The starting design was a 76-residue minibinder with two helices, set against a putative pre-16S rRNA nuclease from a Marinimicrobia bacterium. Every structure and binding outcome described here was computed, not measured.

Target: MGRVLGIDYGDVRVGLALSDELKIISSPFKTVRNEGIDKVVELIKGEVLKNDVDTIVIGVPKSLQGDVTEQTRKVLLFIDKLRNSVDVPVEEVDERFSSVEAVRVVHLKGKKAGHSKDEVNKIAASIILQTYLDSISYERER

Starting binder: QSEEERRRAIRELRERYRRIREEALRQFMEAYREYRRSDKDNDEAYEKLLEAYYKFLEVMEETARQMKEQLEEILQ

This is the structural model for those sequences.
Amino acid sequence: MGRVLGIDYGDVRVGLALSDELKIISSPFKTVRNEGIDKVVELIKGEVLKNDVDTIVIGVPKSLQGDVTEQTRKVLLFIDKLRNSVDVPVEEVDERFSSVEAVRVVHLKGKKAGHSKDEVNKIAASIILQTYLDSISYERER
Amino acid sequence: QSEEERRRAIRELRERYRRIREEALRQFMEAYREYRRSDKDNDEAYEKLLEAYYKFLEVMEETARQMKEQLEEILQ
């Protein structure tokens, strides 16, 4: 049983989070600069092998109304390339994880939020991942 | 026996903290929706959103810490 890797894919930075091997707890892991989709894909492939990842979860940014934005299209392209490069499932998380948008809005509005841009991306990835982990538990208990 | 008791304890641990996290998330998203309905420069709505955001982060961090401790005890 491997870990789950959570990804918050942004234009400038990509946030990563990792679960424990029992898939219970999410922790912020690292943030990397987005130097191009192919470089990010190669980095993710390395992390999958290094950290014994068996599942990838990616937040897909949409409006609360479900509208596809330019950022949505960029993330979907990244997901497509990643799926063609890794041997593990890549799960998309949509409206339930719109909390990532809320996190970004908090930080765009003002400096009072108190986190660096690197921290924001890791936090977003960790939220994405923890909510996914909680959803798996809920479905098993039904 | 011991293994079945461990699995049950882990399930109960996950469910308890999931409910706590979901409630904090619900409150954060409610504050976010209220902020979106407000005027663009509504400081009161933003302050409420910011408060709910930091409470949500605190819940995420504290639940992770408590779960880790309790999981270690279960697996001993």

The binder's helices lay across a largely helical face of the target. At one end, binder Phe28, Tyr32, Leu49 and Tyr53 covered the target stretch from Ala102 to Val106. In the middle, binder Phe56, Leu57 and Met60 met target Ile123 and Ile127. At the other end, binder Arg14, Met67 and Leu71 rested on the target loop containing Leu22, Ile24 and Ile25. This design was the first lead.

## Mutant 1: L57A

Predicted binding dropped with L57A. Alanine on the binder's second helix still touched target Ile123, as leucine had, but offered less nonpolar surface. Farther away, the salt bridge from binder Glu47 to target Lys112 disappeared, suggesting that the helix sat differently.

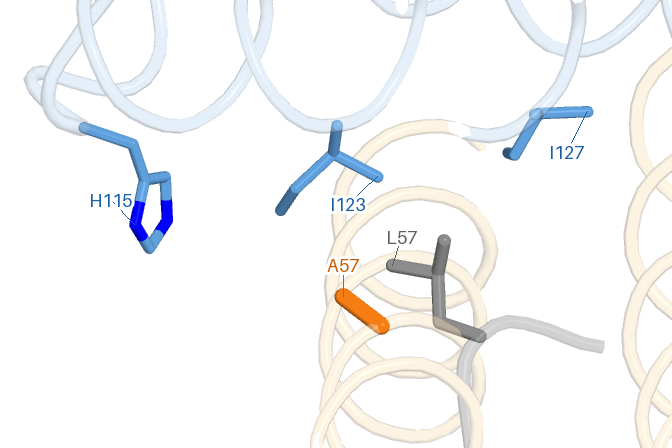
L57A near target His115, Ile123 and Ile127, with the old side chain gray, the new one orange and target residues blue. Each close-up shows one of several predicted models, with close polar atoms joined by dashes; only those that persist from model to model count as bonds in the text.

## Mutant 2: E15G

Modelled binding after E15G was on par with that of the current lead. Glu15, on the binder's first helix, had lain near the like charge of target Glu141. Glycine made no lasting contact, and removing the possible repulsion brought no evident gain.

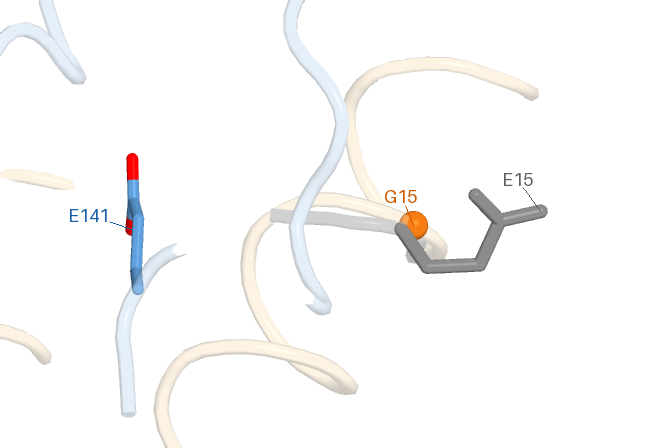
E15G beside target Glu141.

## Mutant 3: E15H

E15H made the binder no more or less sticky in the model. Histidine also removed the negative charge, but only grazed target Glu141.

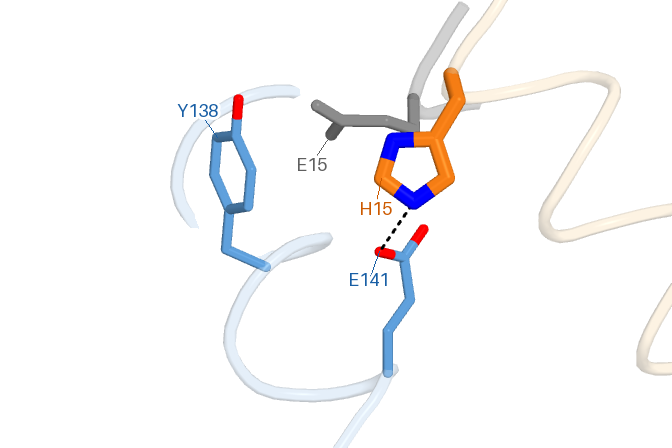
E15H near target Tyr138 and Glu141.

## Mutant 4: F28L

The predicted effect of F28L on binding was neutral. Binder Phe28 had pressed against target Ala102 and Val103, whereas leucine met Ser99 and Ala102. A smaller hydrophobic side chain apparently served as well.

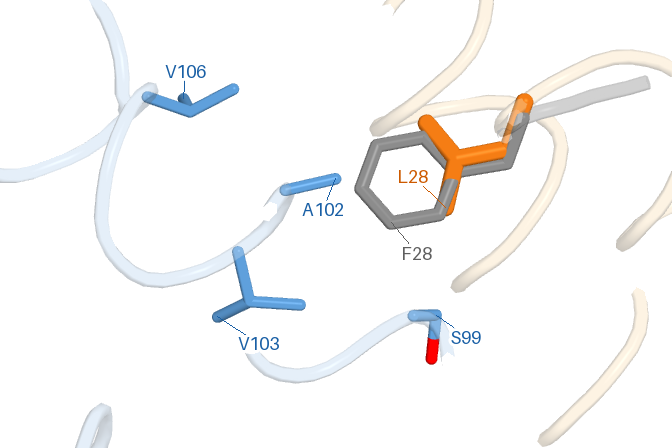
F28L with target Ser99, Ala102, Val103 and Val106.

## Mutant 5: I10V+Y32H+Y54F

Calculations indicated that I10V+Y32H+Y54F was neutral toward complex formation. Binder Val10, like isoleucine, only brushed target Ile24. His32 kept tyrosine's packing on target Ala102 and Val105 but lost the hydrogen bond to Glu101. Phe54, lacking a hydroxyl, stayed on target Ala113 without tyrosine's hydrogen bonds to the backbone. Those bonds seemed dispensable, at least in this combination.

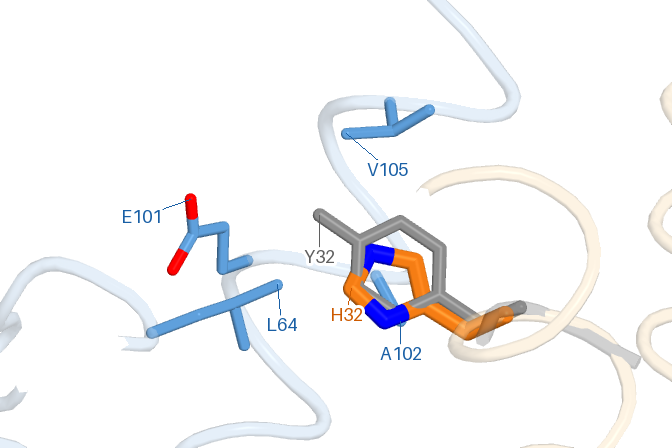
Y32H with target Leu64, Glu101, Ala102 and Val105.

## Mutant 6: E22L

E22L seemed to leave predicted affinity where it was. Neither side chain at this first-helix position held a contact with the target. Neighboring binder Arg21 traded its salt bridge with target Asp134 for a hydrogen bond to the Ser26 backbone.

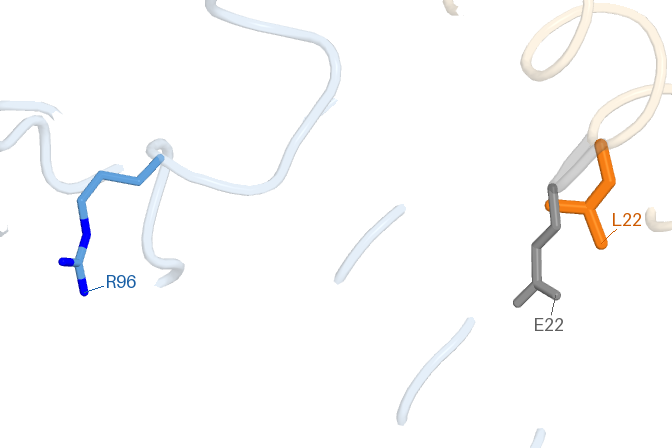
E22L near target Arg96.

## Mutant 7: A64L

Computed binding stayed level with A64L. Binder Ala64 had scarcely reached target Ile25, while the longer leucine lay against Gln130. A polar partner may have offered it little hydrophobic benefit.

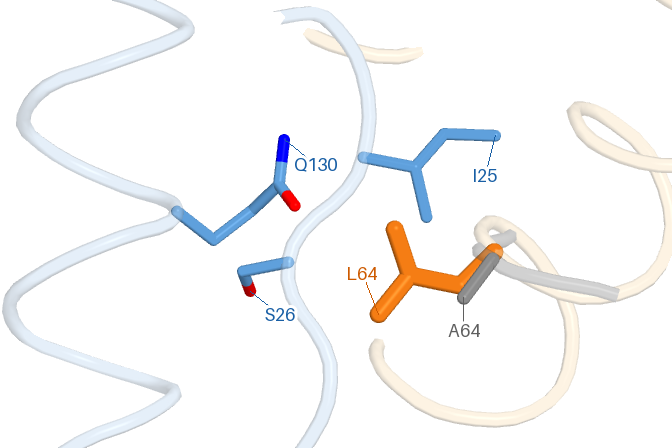
A64L with target Ile25, Ser26 and Gln130.

## Mutant 8: L49F+L57A+M67G

Predicted binding after L49F+L57A+M67G was better than that of the current lead, and all three edits were carried forward. Binder Leu49 had touched target Val106, and phenylalanine spanned both Val105 and Val106. Ala57 remained on target Ile123, while Gly67 gave up most of methionine's contact with Ile25.

An aromatic ring suits a pair of valines, but the gain could not be assigned to one edit. L57A had been unfavorable alone, so its partners either outweighed its cost or changed its setting.

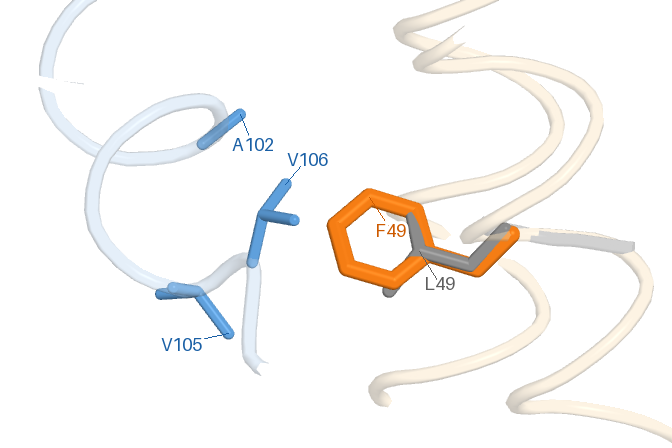
L49F with target Ala102, Val105 and Val106, the old binder laid onto the new pose.

## Mutant 9: Y53F+F56E+L75F

Y53F+F56E+L75F made the binder far less sticky in the model, and the edits were discarded. Binder Phe53 kept tyrosine's contacts with target Val106, Val120 and Ile123 and added Ile127. Phe75 rested on target Leu22, as leucine had. Glu56 replaced an aromatic ring with a carboxylate against target Ile127. Shielding a charge from water on a nonpolar surface is costly, making F56E the likeliest cause, though it was not tested alone.

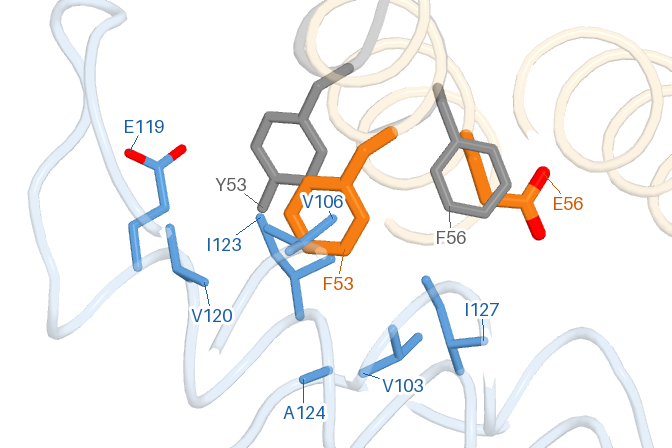
Y53F and F56E with target Val103, Val106, Val120, Ile123 and Ile127.

## Mutant 10: M60D

The predicted effect of M60D was strongly negative. Binder Met60 had packed against target Ser126, which the shorter aspartate hardly reached. Binder Tyr46 also lost its hold on target His107. The edit probably both removed useful packing and placed a charge close to the hydrophobic center of the interface.

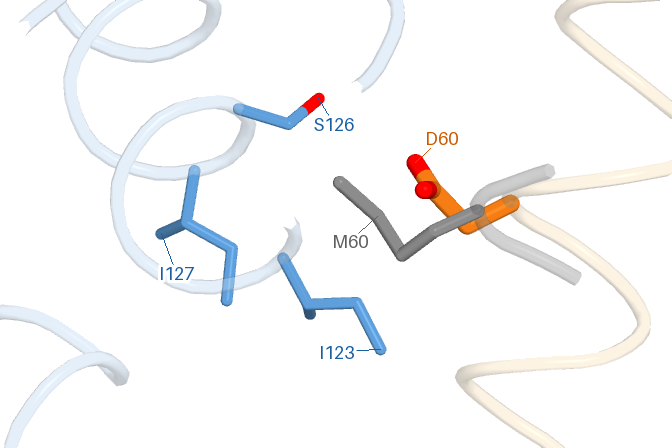
M60D with target Ile123, Ser126 and Ile127.

## Mutant 11: L25E

Calculations indicated that L25E favored complex formation, and it joined the current lead. Leu25, on the binder's first helix, had simply rested on target Ser99. Glutamate kept that contact and hydrogen-bonded to both the serine's side chain and its backbone, while binder Tyr53 and Met60 gained packing on target Val103 and Ile127, respectively. Unlike the acids at positions 56 and 60, this one found hydrogen-bond donors, which plausibly explained the benefit.

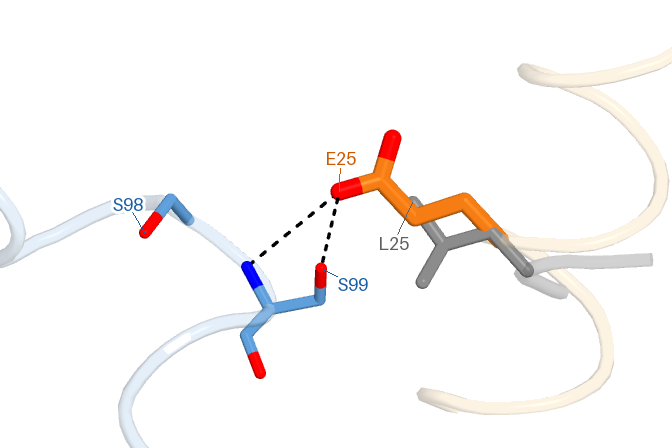
L25E with target Ser98 and Ser99.

## Mutant 12: E15T

E15T appeared to leave modelled affinity unchanged. Threonine removed the like-charge pairing with target Glu141 and formed no stable contact in its place.

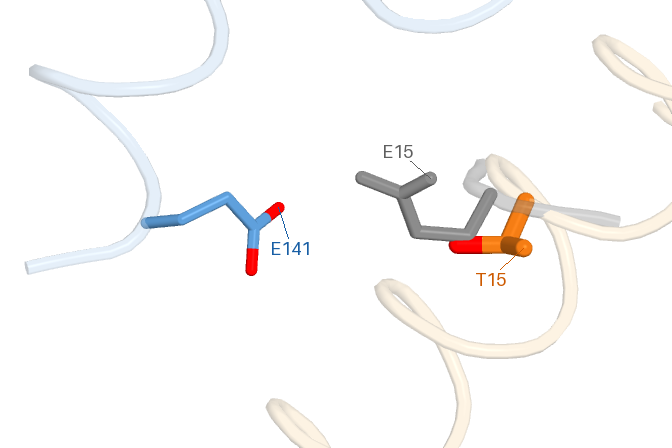
E15T beside target Glu141.

## Mutant 13: E15R

Predicted binding held level with E15R. Arginine turned the like-charge pairing into a salt bridge with target Glu141, although binder Glu25 lost its bond to the target Ser99 backbone. With glycine, histidine and threonine also neutral, position 15 was probably too exposed to water for its charge to matter much.

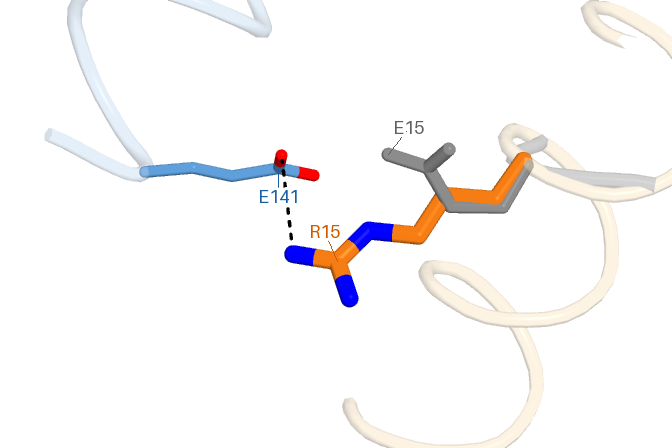
E15R beside target Glu141.

## Mutant 14: Y54E

Computed binding after Y54E matched that of the current lead. Binder Tyr54 had leaned on target His115, which glutamate only skimmed. Together with the earlier mutant containing Y54F, this suggested a tolerant position at the rim.

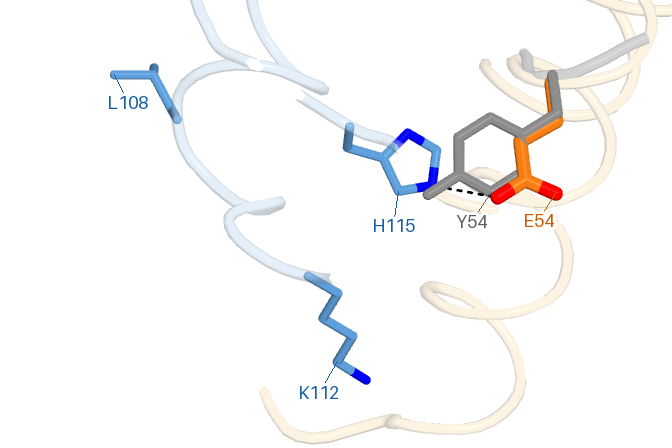
Y54E near target Leu108, Lys112 and His115.

## Mutant 15: R11E

R11E left the modelled binder about as sticky as before. Binder Arg11 had lain against target Glu141, so glutamate brought like charges together. The absence of a penalty again suggested that charge mattered little there.

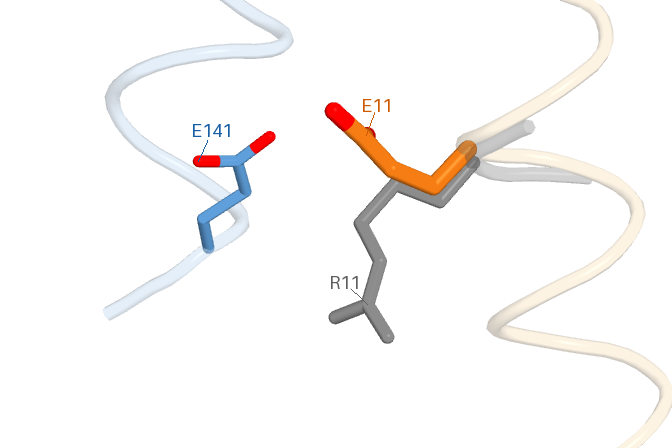
R11E beside target Glu141.

## Mutant 16: Y17V

The predicted effect of Y17V was positive, and the edit was kept. Tyr17, on the binder's first helix, had made no consistent target contact, whereas valine packed against target Ile25. Binder Leu13 also reached Ile25, and Arg21 exchanged its salt bridge with target Asp134 for hydrogen bonds to Ser26. The compact side chain may have let the helix settle onto this hydrophobic loop. A similar Arg21 shift had been neutral with E22L, pointing to the packing as the likelier source of the gain.

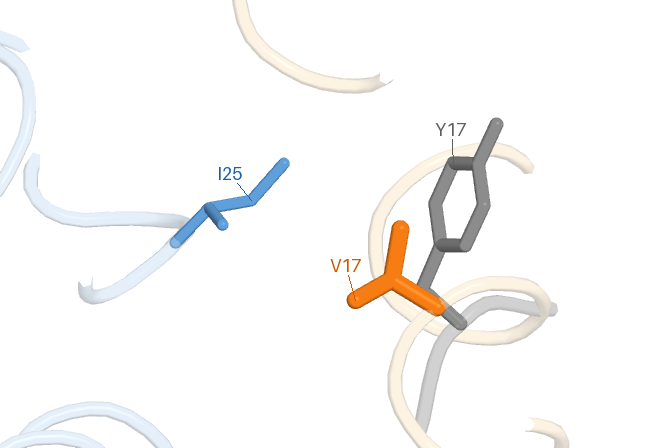
Y17V with target Ile25.

## Mutant 17: F49W

Calculations indicated that F49W neither favored nor disfavored complex formation. Tryptophan covered target Val105 and Val106 just as phenylalanine had, while binder Tyr32 lost contact with Val105. The larger ring apparently added little, and Phe49 was retained.

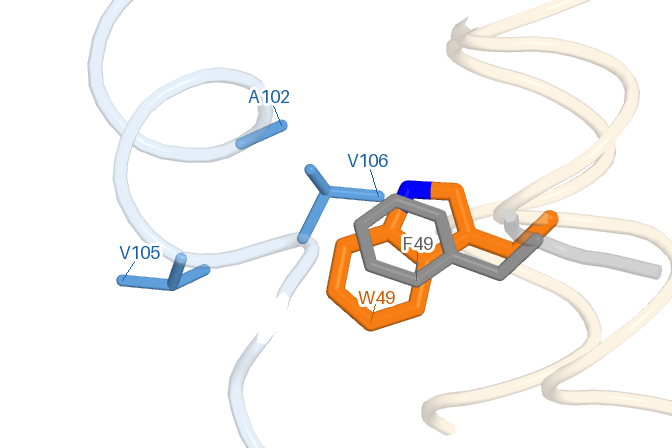
F49W with target Ala102, Val105 and Val106.

## The final design

The best design was mutant 16, carrying Y17V+L25E+L49F+L57A+M67G. It was predicted to bind far better than the starting design, and its interface was modelled with confidence.

Final binder: QSEEERRRAIRELRERVRRIREEAERQFMEAYREYRRSDKDNDEAYEKFLEAYYKFAEVMEETARQGKEQLEEILQ

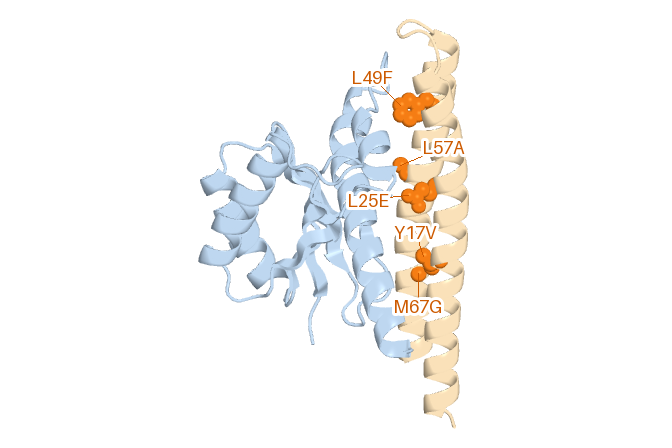
The final complex, with the target pale blue, the binder pale orange and side chains that differ from the start as orange spheres.

## What the target wants

The predictions favored a hydrophobic center, with binder Tyr53, Phe56 and Met60 covering target Val103, Val106, Val120, Ile123, Ser126 and Ile127. Beside it, an aromatic residue at binder position 49 suited target Val105 and Val106, and either phenylalanine or leucine served at position 28. They also favored a compact nonpolar residue at binder position 17, against target Ile25, and a hydrogen-bond acceptor such as glutamate at position 25, facing target Ser99.

Changing the charge at binder positions 11, 15, 22 or 54 made little predicted difference. The changes to avoid were an acid at position 60, probably one at position 56, and trimming Leu57 to alanine without accompanying edits. Added charge was favored where it met hydrogen-bond donors at Ser99, and disfavored where it displaced central packing.